Designing an antibody Fv against a Clostridium BRO family protein

The surface covered on this target, a BRO family protein from Clostridium, combined a hydrophobic patch of strands and helices, an acidic stretch of helix and an acidic loop.

Target sequence: MKNNLLTKMTEFEGQKVEIIIEENVLFELYSTGMALGYIKKNNIGKIYPQKDRIDKIIKNAEITPCVHGVHTYLTEDMLYDFMLESRTEKCKKFIN

Starting design: VH: EVQLVESGGGLVQPGGSLRLSCAASGFTLIRYHMSWVRQAPGKGLEWVANILAIFGLIYYLDSLKGRFTISRDNAKNSLYLQMNSLRAEDTAVYYCARDPLPGRHDRAPWGQGTLVTVSS VL: DIQMTQSPSSLSASVGDRVTITCRASQGNSEYLAWYQQKPGKAPKLLLYAASILQSGVPSRFSGSGSGTDFTLTISSLQPEDFATYYCQQKYAISWTFGQGTKVEIK

Predicted structure:
Amino acid sequence: MKNNLLTKMTEFEGQKVEIIIEENVLFELYSTGMALGYIKKNNIGKIYPQKDRIDKIIKNAEITPCVHGVHTYLTEDMLYDFMLESRTEKCKKFIN
Amino acid sequence: EVQLVESGGGLVQPGGSLRLSCAASGFTLIRYHMSWVRQAPGKGLEWVANILAIFGLIYYLDSLKGRFTISRDNAKNSLYLQMNSLRAEDTAVYYCARDPLPGRHDRAPWGQGTLVTVSS
Amino acid sequence: DIQMTQSPSSLSASVGDRVTITCRASQGNSEYLAWYQQKPGKAPKLLLYAASILQSGVPSRFSGSGSGTDFTLTISSLQPEDFATYYCQQKYAISWTFGQGTKVEIK
Repeated sequence: MKNNLLTKMTEFEGQKVEIIIEENVLFELYSTGMALGYIKKNNIGKIYPQKDRIDKIIKNAEITPCVHGVHTYLTEDMLYDFMLESRTEKCKKFIN
Repeated sequence: EVQLVESGGGLVQPGGSLRLSCAASGFTLIRYHMSWVRQAPGKGLEWVANILAIFGLIYYLDSLKGRFTISRDNAKNSLYLQMNSLRAEDTAVYYCARDPLPGRHDRAPWGQGTLVTVSS
Repeated sequence: DIQMTQSPSSLSASVGDRVTITCRASQGNSEYLAWYQQKPGKAPKLLLYAASILQSGVPSRFSGSGSGTDFTLTISSLQPEDFATYYCQQKYAISWTFGQGTKVEIK
């Protein structure tokens, strides 16, 4: 039984972000994407990640995320590269 | 052009408190992972705490957790270290530093340090 | 937790010498392995990051290598301005750890 399931929840501007602490700090891809503004709603108002847009950024930024089971994670450096490729207002605050 | 300037050091008695400040210029501080690092007289470097650019996650050297608090202020472009319940072994020069990142052309500036002396 | 052990603790060398400093980690993370130079009374200065990538403005006589738990800083031809104390630093999980330092002195 691997214990990289010691997940924690942090929060950014009202959105929860799942993290794991291993050799590196890992940020769950889609909860992170929602926290950075990649959100859509279904017809009953439930909020979901814009997975297609998030996946496109991953591809364009040439990021190879860490996969743990059915979940995908970014290291701190990968998340920084994600934000540099992103064009949301939240992400623009982190661009030099 | 890129600079970090620490202030707030001084002489304090054991059990006392002190607040260090670090003013950043030439870059926006909250966009970077930032650390406090200390160096006791005649000793090596010891990492104290950091605060991540992304989401403001904070980590401490375990032995200092509960006594030291790192924070930042976007409006003042400044990093802070609140030090409580100070002990003689906390005597050191305290540096503010921007953490190096892999795969980036980042500068990693350090301030010139501020001396904290804990003595009765 | 993580221990970073540098070798040697000090050395004496002449201008023009090749200098090699090693850093051994109890657990390694080469993506976050850095080397610093510190002169007396001054703040540390970043030389290399990610084990082998030279920081902008640092002379090419400095190089780094290593993976896993063993890392090396090399100065190919020591210059007068290179007499200093050198530190390795690594981030593993959530914390940064420095080696104890290596003092390079003029012979």

The starting heavy-chain loops covered the patch around Phe12, Phe27 and Leu79 and reached Tyr80. The light chain met the Glu22–Asn24 loop, and both chains touched Glu76. Binder residues carry H: (heavy) or L: (light), target residues have no prefix, and numbering is sequential along each chain. All structures and outcomes were computed, not measured.

1. With L:Y92K, predicted affinity fell sharply. L:Tyr92, in CDR-L3, had rested against Glu23. Lysine might seem a natural partner for glutamate, but no reliable complex emerged, suggesting that the ring's packing mattered more than an added charge.

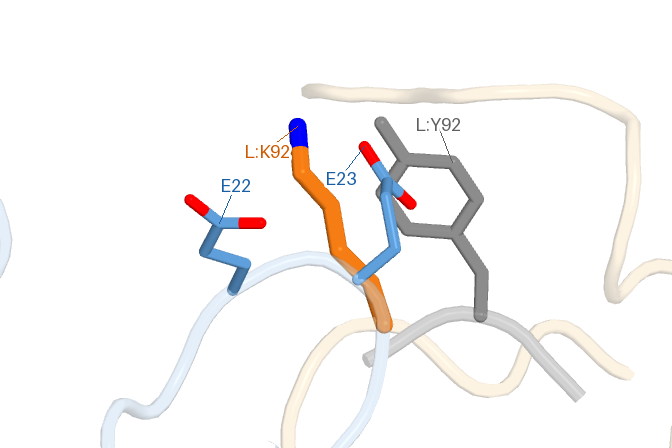
L:Y92K beside Glu22 and Glu23, with the old side chain gray, the new one orange and target residues blue. Here and below, any dashes link polar atoms that lie close in one sampled model; the text counts only contacts that most of the models share.

2. The H:L52R/H:P102Y/L:N29K/L:K91S candidate was strongly affinity-reducing in the prediction. The original residues had packed against Glu76 (H:Leu52) and Asp77 (H:Pro102), hydrogen-bonded to Glu23 and Asn24 (L:Asn29), and formed a salt bridge with Glu76 (L:Lys91). The variant could not be placed reliably, and no single change could be blamed.

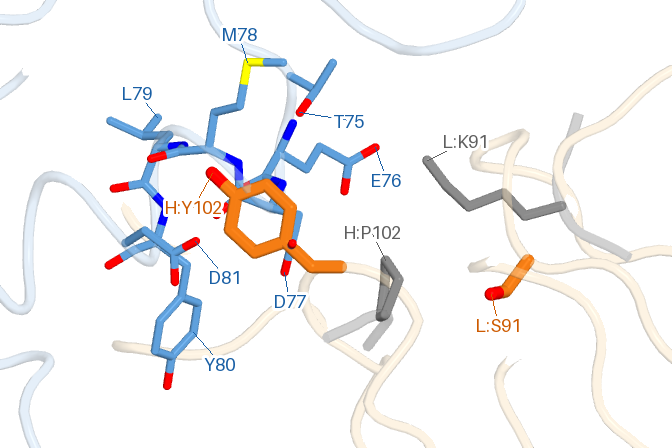
H:P102Y and L:K91S near Glu76 and Asp77, laid onto the earlier design's pose.

3. For H:Y32I/L:Y32R/L:A93V, the computed binding verdict was unfavorable. Both tyrosines had only grazed the target, while the L:Ala93 backbone had hydrogen-bonded to that of Glu23. Branched valine may have crowded this close approach, but the new binding mode was too uncertain to tell.

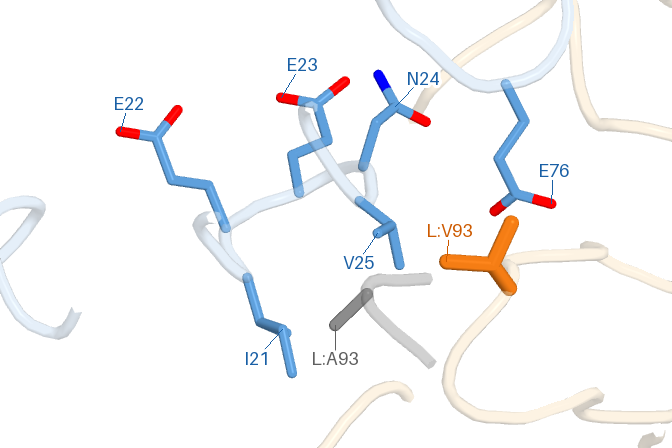
L:A93V near Glu22, Glu23 and Asn24, laid onto the earlier design's pose.

4. Versus the running best, L:Y32G/L:A93G/L:I94L was predicted to bind about equally well. L:Gly93 made backbone hydrogen bonds with Glu22 as well as Glu23, and L:Leu94 reached Val25 as well as Ile21. Losing the light touch of L:Tyr32 on Asn24, Glu76 and Asp77 may have offset these gains. The starting design stayed in place.

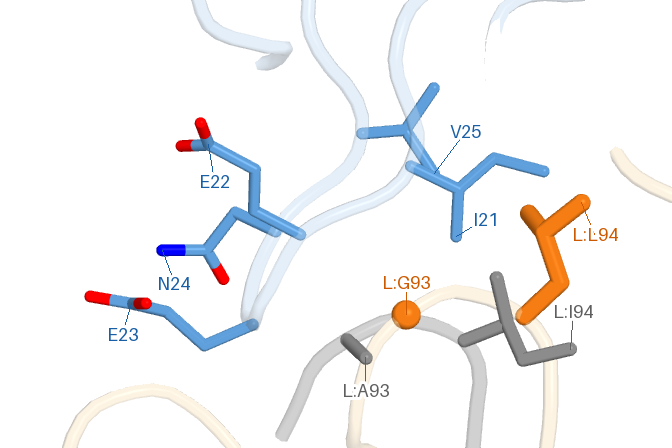
L:A93G and L:I94L along the target segment from Ile21 to Val25.

5. With H:G103K, predicted affinity rose. The CDR-H3 glycine had made no lasting contact, and the lysine only brushed Asp77, while H:Arg31 lost its hold on Ile95. The contacts explained little, though a positive charge near the acidic helix plausibly helped. This candidate became the running best.

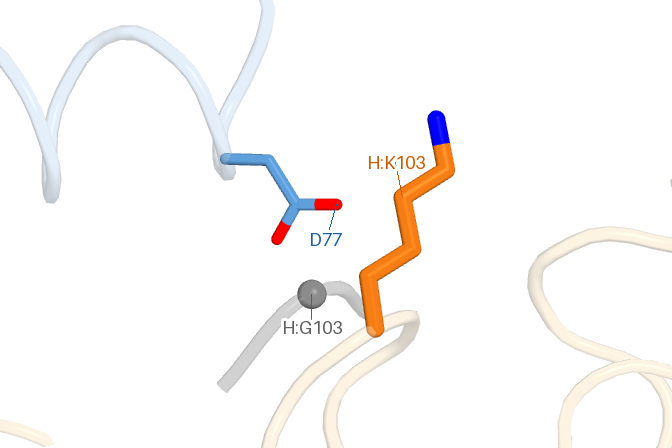
H:G103K beside Asp77.

6. The H:A53P/H:L101V/L:Y92K/L:I94T candidate was computed to reduce affinity greatly. H:Ala53 and H:Leu101 had both packed against Tyr80; proline hardly reached it and the shorter valine lost contact. L:Lys92 only skimmed Glu23, L:Thr94 traded Ile21 for Val25, and H:Arg31 and L:Asn29 lost hydrogen bonds. The interface seemed to loosen on both sides.

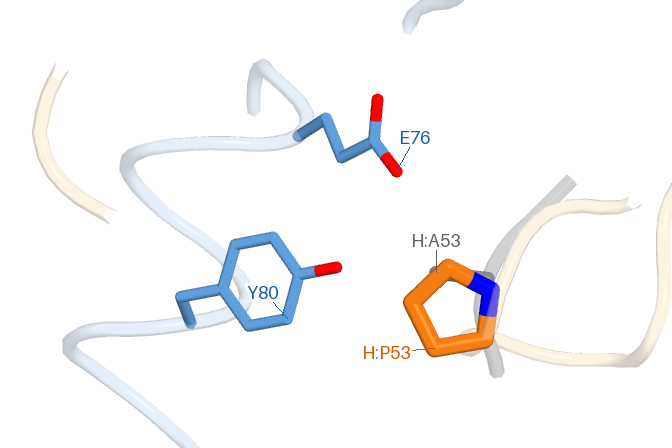
H:A53P near Glu76 and Tyr80.

7. For H:A53M/H:I54V/L:K91R/L:A93G, the predicted verdict was favorable. In CDR-H2, the long, flexible H:Met53 reached Phe27, Glu76 and Leu79, where alanine had met Tyr80. H:Val54 kept Met83 and Phe94 but exchanged Leu79 for Phe12. L:Arg91 preserved the Glu76 salt bridge, and L:Gly93 again added a backbone bond to Glu22. Fuller packing in the hydrophobic patch may have helped, though no change was isolated. All four were carried forward.

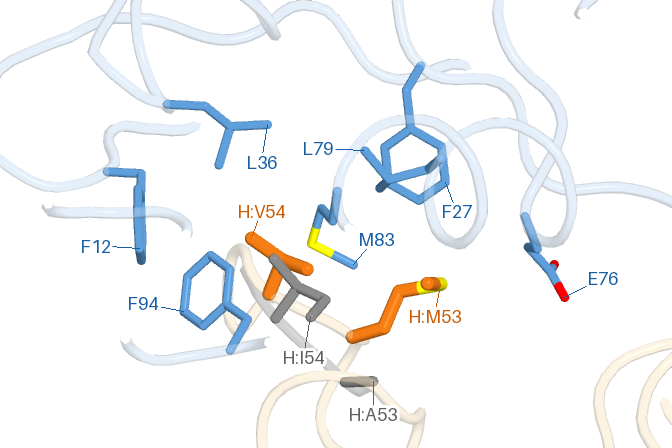
H:I54V and H:A53M among Phe12, Phe27, Glu76, Leu79, Met83 and Phe94.

8. Versus the running best, H:L52T/H:R104H/L:N29D/L:Y32P was predicted to bind far worse. H:Thr52 lost leucine's packing on Ile19 and Phe27. H:His104 still touched Asp77 and Asp81, but without arginine's salt bridges. L:Asp29 replaced hydrogen bonds to the loop with a like charge near Glu23, and L:Pro32 gave up tyrosine's bond to Glu76. Poorer charge matching probably contributed.

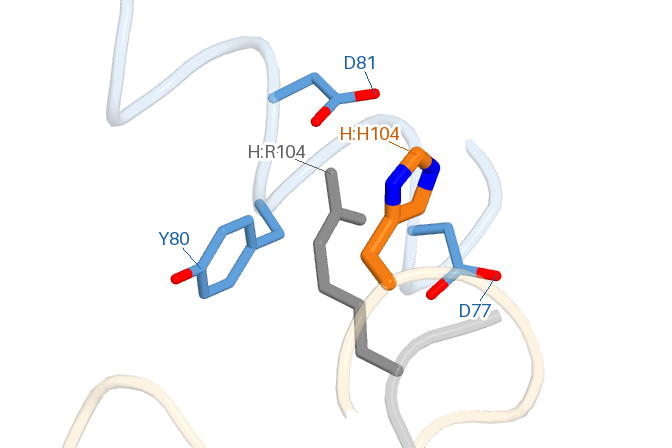
H:R104H beside Asp77, Tyr80 and Asp81.

9. With H:P102R/L:N29K/L:Y92N/L:G93I, modelled affinity dropped steeply. H:Pro102 had been peripheral, but the three light-chain residues had all held Glu23, through hydrogen bonds or packing. No trustworthy complex emerged, so the added positive charges evidently did not make up for whatever was disturbed.

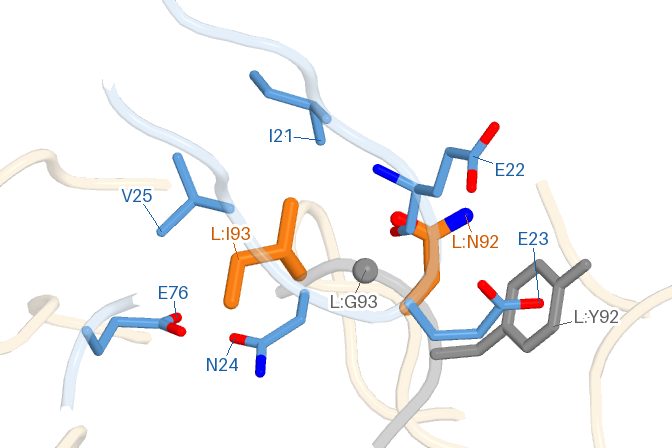
L:G93I and L:Y92N near Glu22, Glu23 and Asn24.

10. H:L52Q alone was an affinity-reducing change in the prediction. Glutamine gained a hydrogen bond to Glu76 but gave up leucine's packing against Ile19 and Phe27. Its neighbors rearranged too, with H:Met53 leaving Phe27 and Leu79 for Tyr80. In this setting, the polar bond apparently did not repay the lost hydrophobic contact.

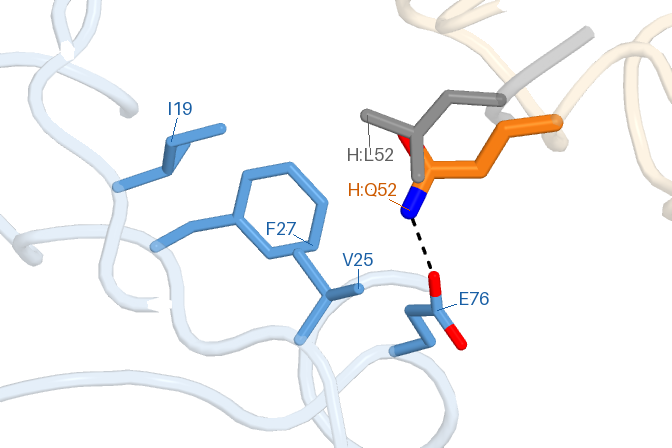
H:L52Q among Ile19, Val25, Phe27 and Glu76.

11. For H:Y32R, the computed verdict was strongly unfavorable. This CDR-H1 tyrosine had by now both packed against Tyr80 and hydrogen-bonded to it, whereas arginine scarcely reached it. H:His33 and H:Met53 also lost packing on Glu76, suggesting that the ring had helped seat its neighbors.

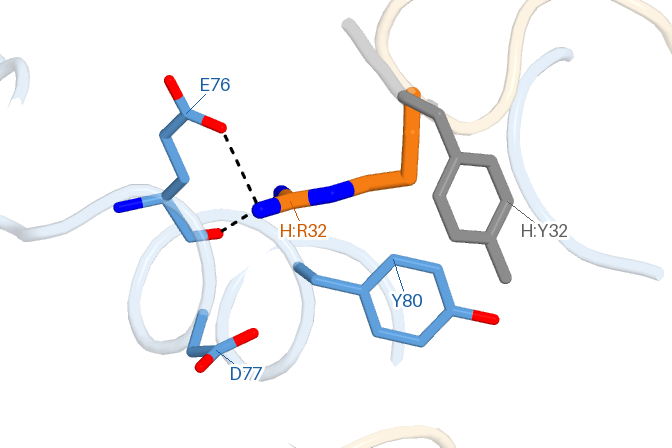
H:Y32R near Glu76, Asp77 and Tyr80.

12. Versus the running best, L:G93N was predicted to bind much worse. Asparagine kept the backbone bond to Glu22 and packed against that residue, but the backbone-to-backbone bond with Glu23 gave way to another hydrogen bond. Contacts alone hardly explained so large a loss; glycine's small size and backbone freedom may have suited this tight approach.

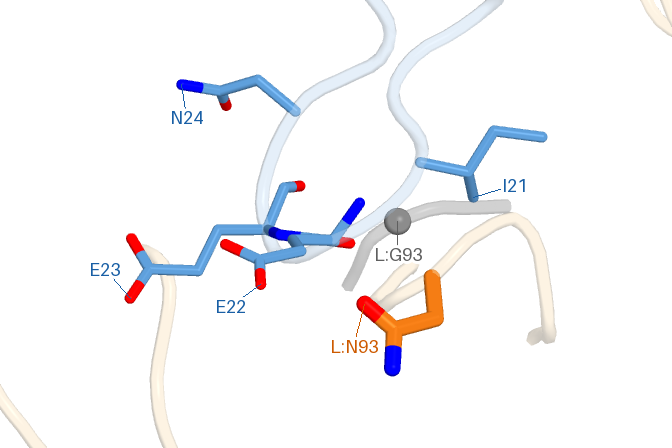
L:G93N beside the segment from Ile21 to Asn24.

13. With H:V54I/H:F55S/H:L101A/L:G93L, predicted affinity fell heavily. The binder shifted on the target. H:Phe55 had nestled among Phe12, Val17, Ile19, Phe27 and Thr32, whereas the small, polar serine lay by Val25 and bonded to Glu76. H:Ile54 also moved toward Glu76, H:Ala101 lost Tyr80, and L:Leu93 lost the backbone bonds to the loop. Removing the aromatic anchor was a plausible cause, though not an isolated one.

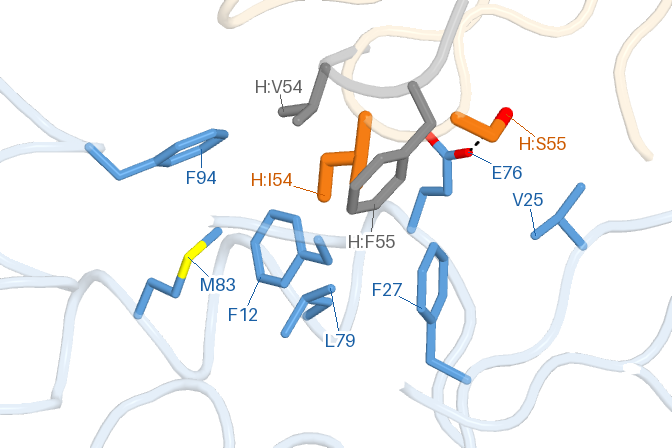
H:V54I and H:F55S near Phe12, Val25, Phe27 and Glu76, with the old binder laid onto the new pose.

14. The H:Y32P/L:G28K/L:R91S candidate was markedly affinity-reducing in the prediction. It removed the tyrosine that held Tyr80 and the arginine that paired with Glu76, and put lysine where glycine had just brushed Glu23. No dependable complex was found, and either lost contact could have mattered.

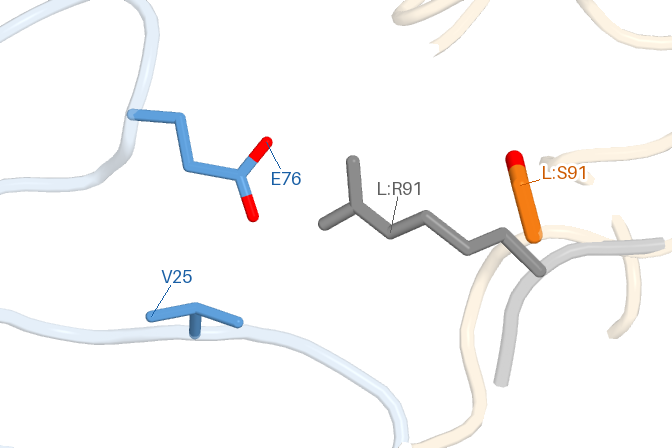
L:R91S near Val25 and Glu76, laid onto the earlier design's pose.

15. For H:L52Q/H:D99I/L:I94L, the predicted verdict was favorable. H:Gln52 again bonded to Glu76 but this time kept contact with Phe27. L:Leu94 packed against Ile21 and Val25, where isoleucine had only grazed Ile21. Neither residue at H:99 made lasting contact, though removing aspartate may have eased repulsion from the acidic surface or reshaped CDR-H3. Since H:L52Q alone had fared worse, the gain seemed to depend on one or both of its companions. All three were kept.

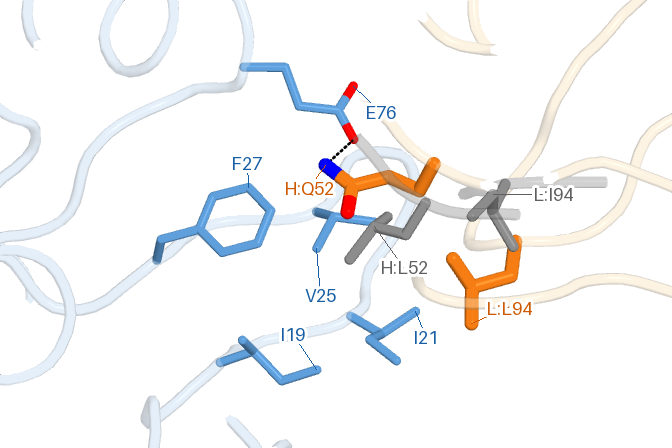
H:L52Q and L:I94L among Ile19, Ile21, Val25, Phe27 and Glu76.

Candidate 15 was the best overall, predicted to bind far better than the start. It carried H:L52Q/H:A53M/H:I54V/H:D99I/H:G103K and L:K91R/L:A93G/L:I94L.

Final design: VH: EVQLVESGGGLVQPGGSLRLSCAASGFTLIRYHMSWVRQAPGKGLEWVANIQMVFGLIYYLDSLKGRFTISRDNAKNSLYLQMNSLRAEDTAVYYCARIPLPKRHDRAPWGQGTLVTVSS VL: DIQMTQSPSSLSASVGDRVTITCRASQGNSEYLAWYQQKPGKAPKLLLYAASILQSGVPSRFSGSGSGTDFTLTISSLQPEDFATYYCQQRYGLSWTFGQGTKVEIK

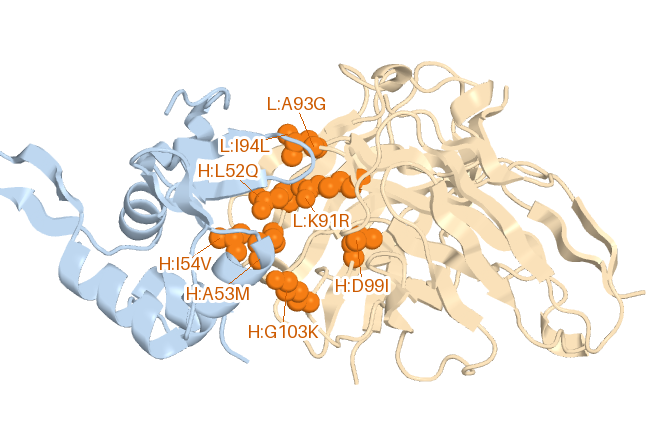
The whole final complex, with the target pale blue, the binder pale orange and side chains that differ from the start as orange spheres.

Against this target, the predictions favored a hydrophobic CDR-H2 tip, with H:Phe55 in the patch around Phe12 and Phe27 and H:Met53 and H:Val54 against the neighboring helix. Tyr80 was best covered by the H:Tyr32 ring, supported by H:Arg31 and H:Leu101. The acidic helix suited positive side chains at L:91, H:103 and H:104, facing Glu76, Asp77 and Asp81. The Glu22–Asn24 loop suited hydrogen bonds from L:Asn29, a ring at L:92 and very little bulk at L:93, with leucine at L:94 covering Ile21 and Val25. Several of these preferences rested only on grouped changes.

The clearest things to avoid, each predicted to be costly on its own, were lysine at L:92, arginine at H:32 and asparagine at L:93. Serine at H:55 or L:91 and a charge at L:29 appeared only in poorer candidates, and glutamine at H:52 was favored only with accompanying changes. Positive charge suited this acidic surface where it filled a vacant position or preserved a salt bridge, but not where it displaced a well-packed ring.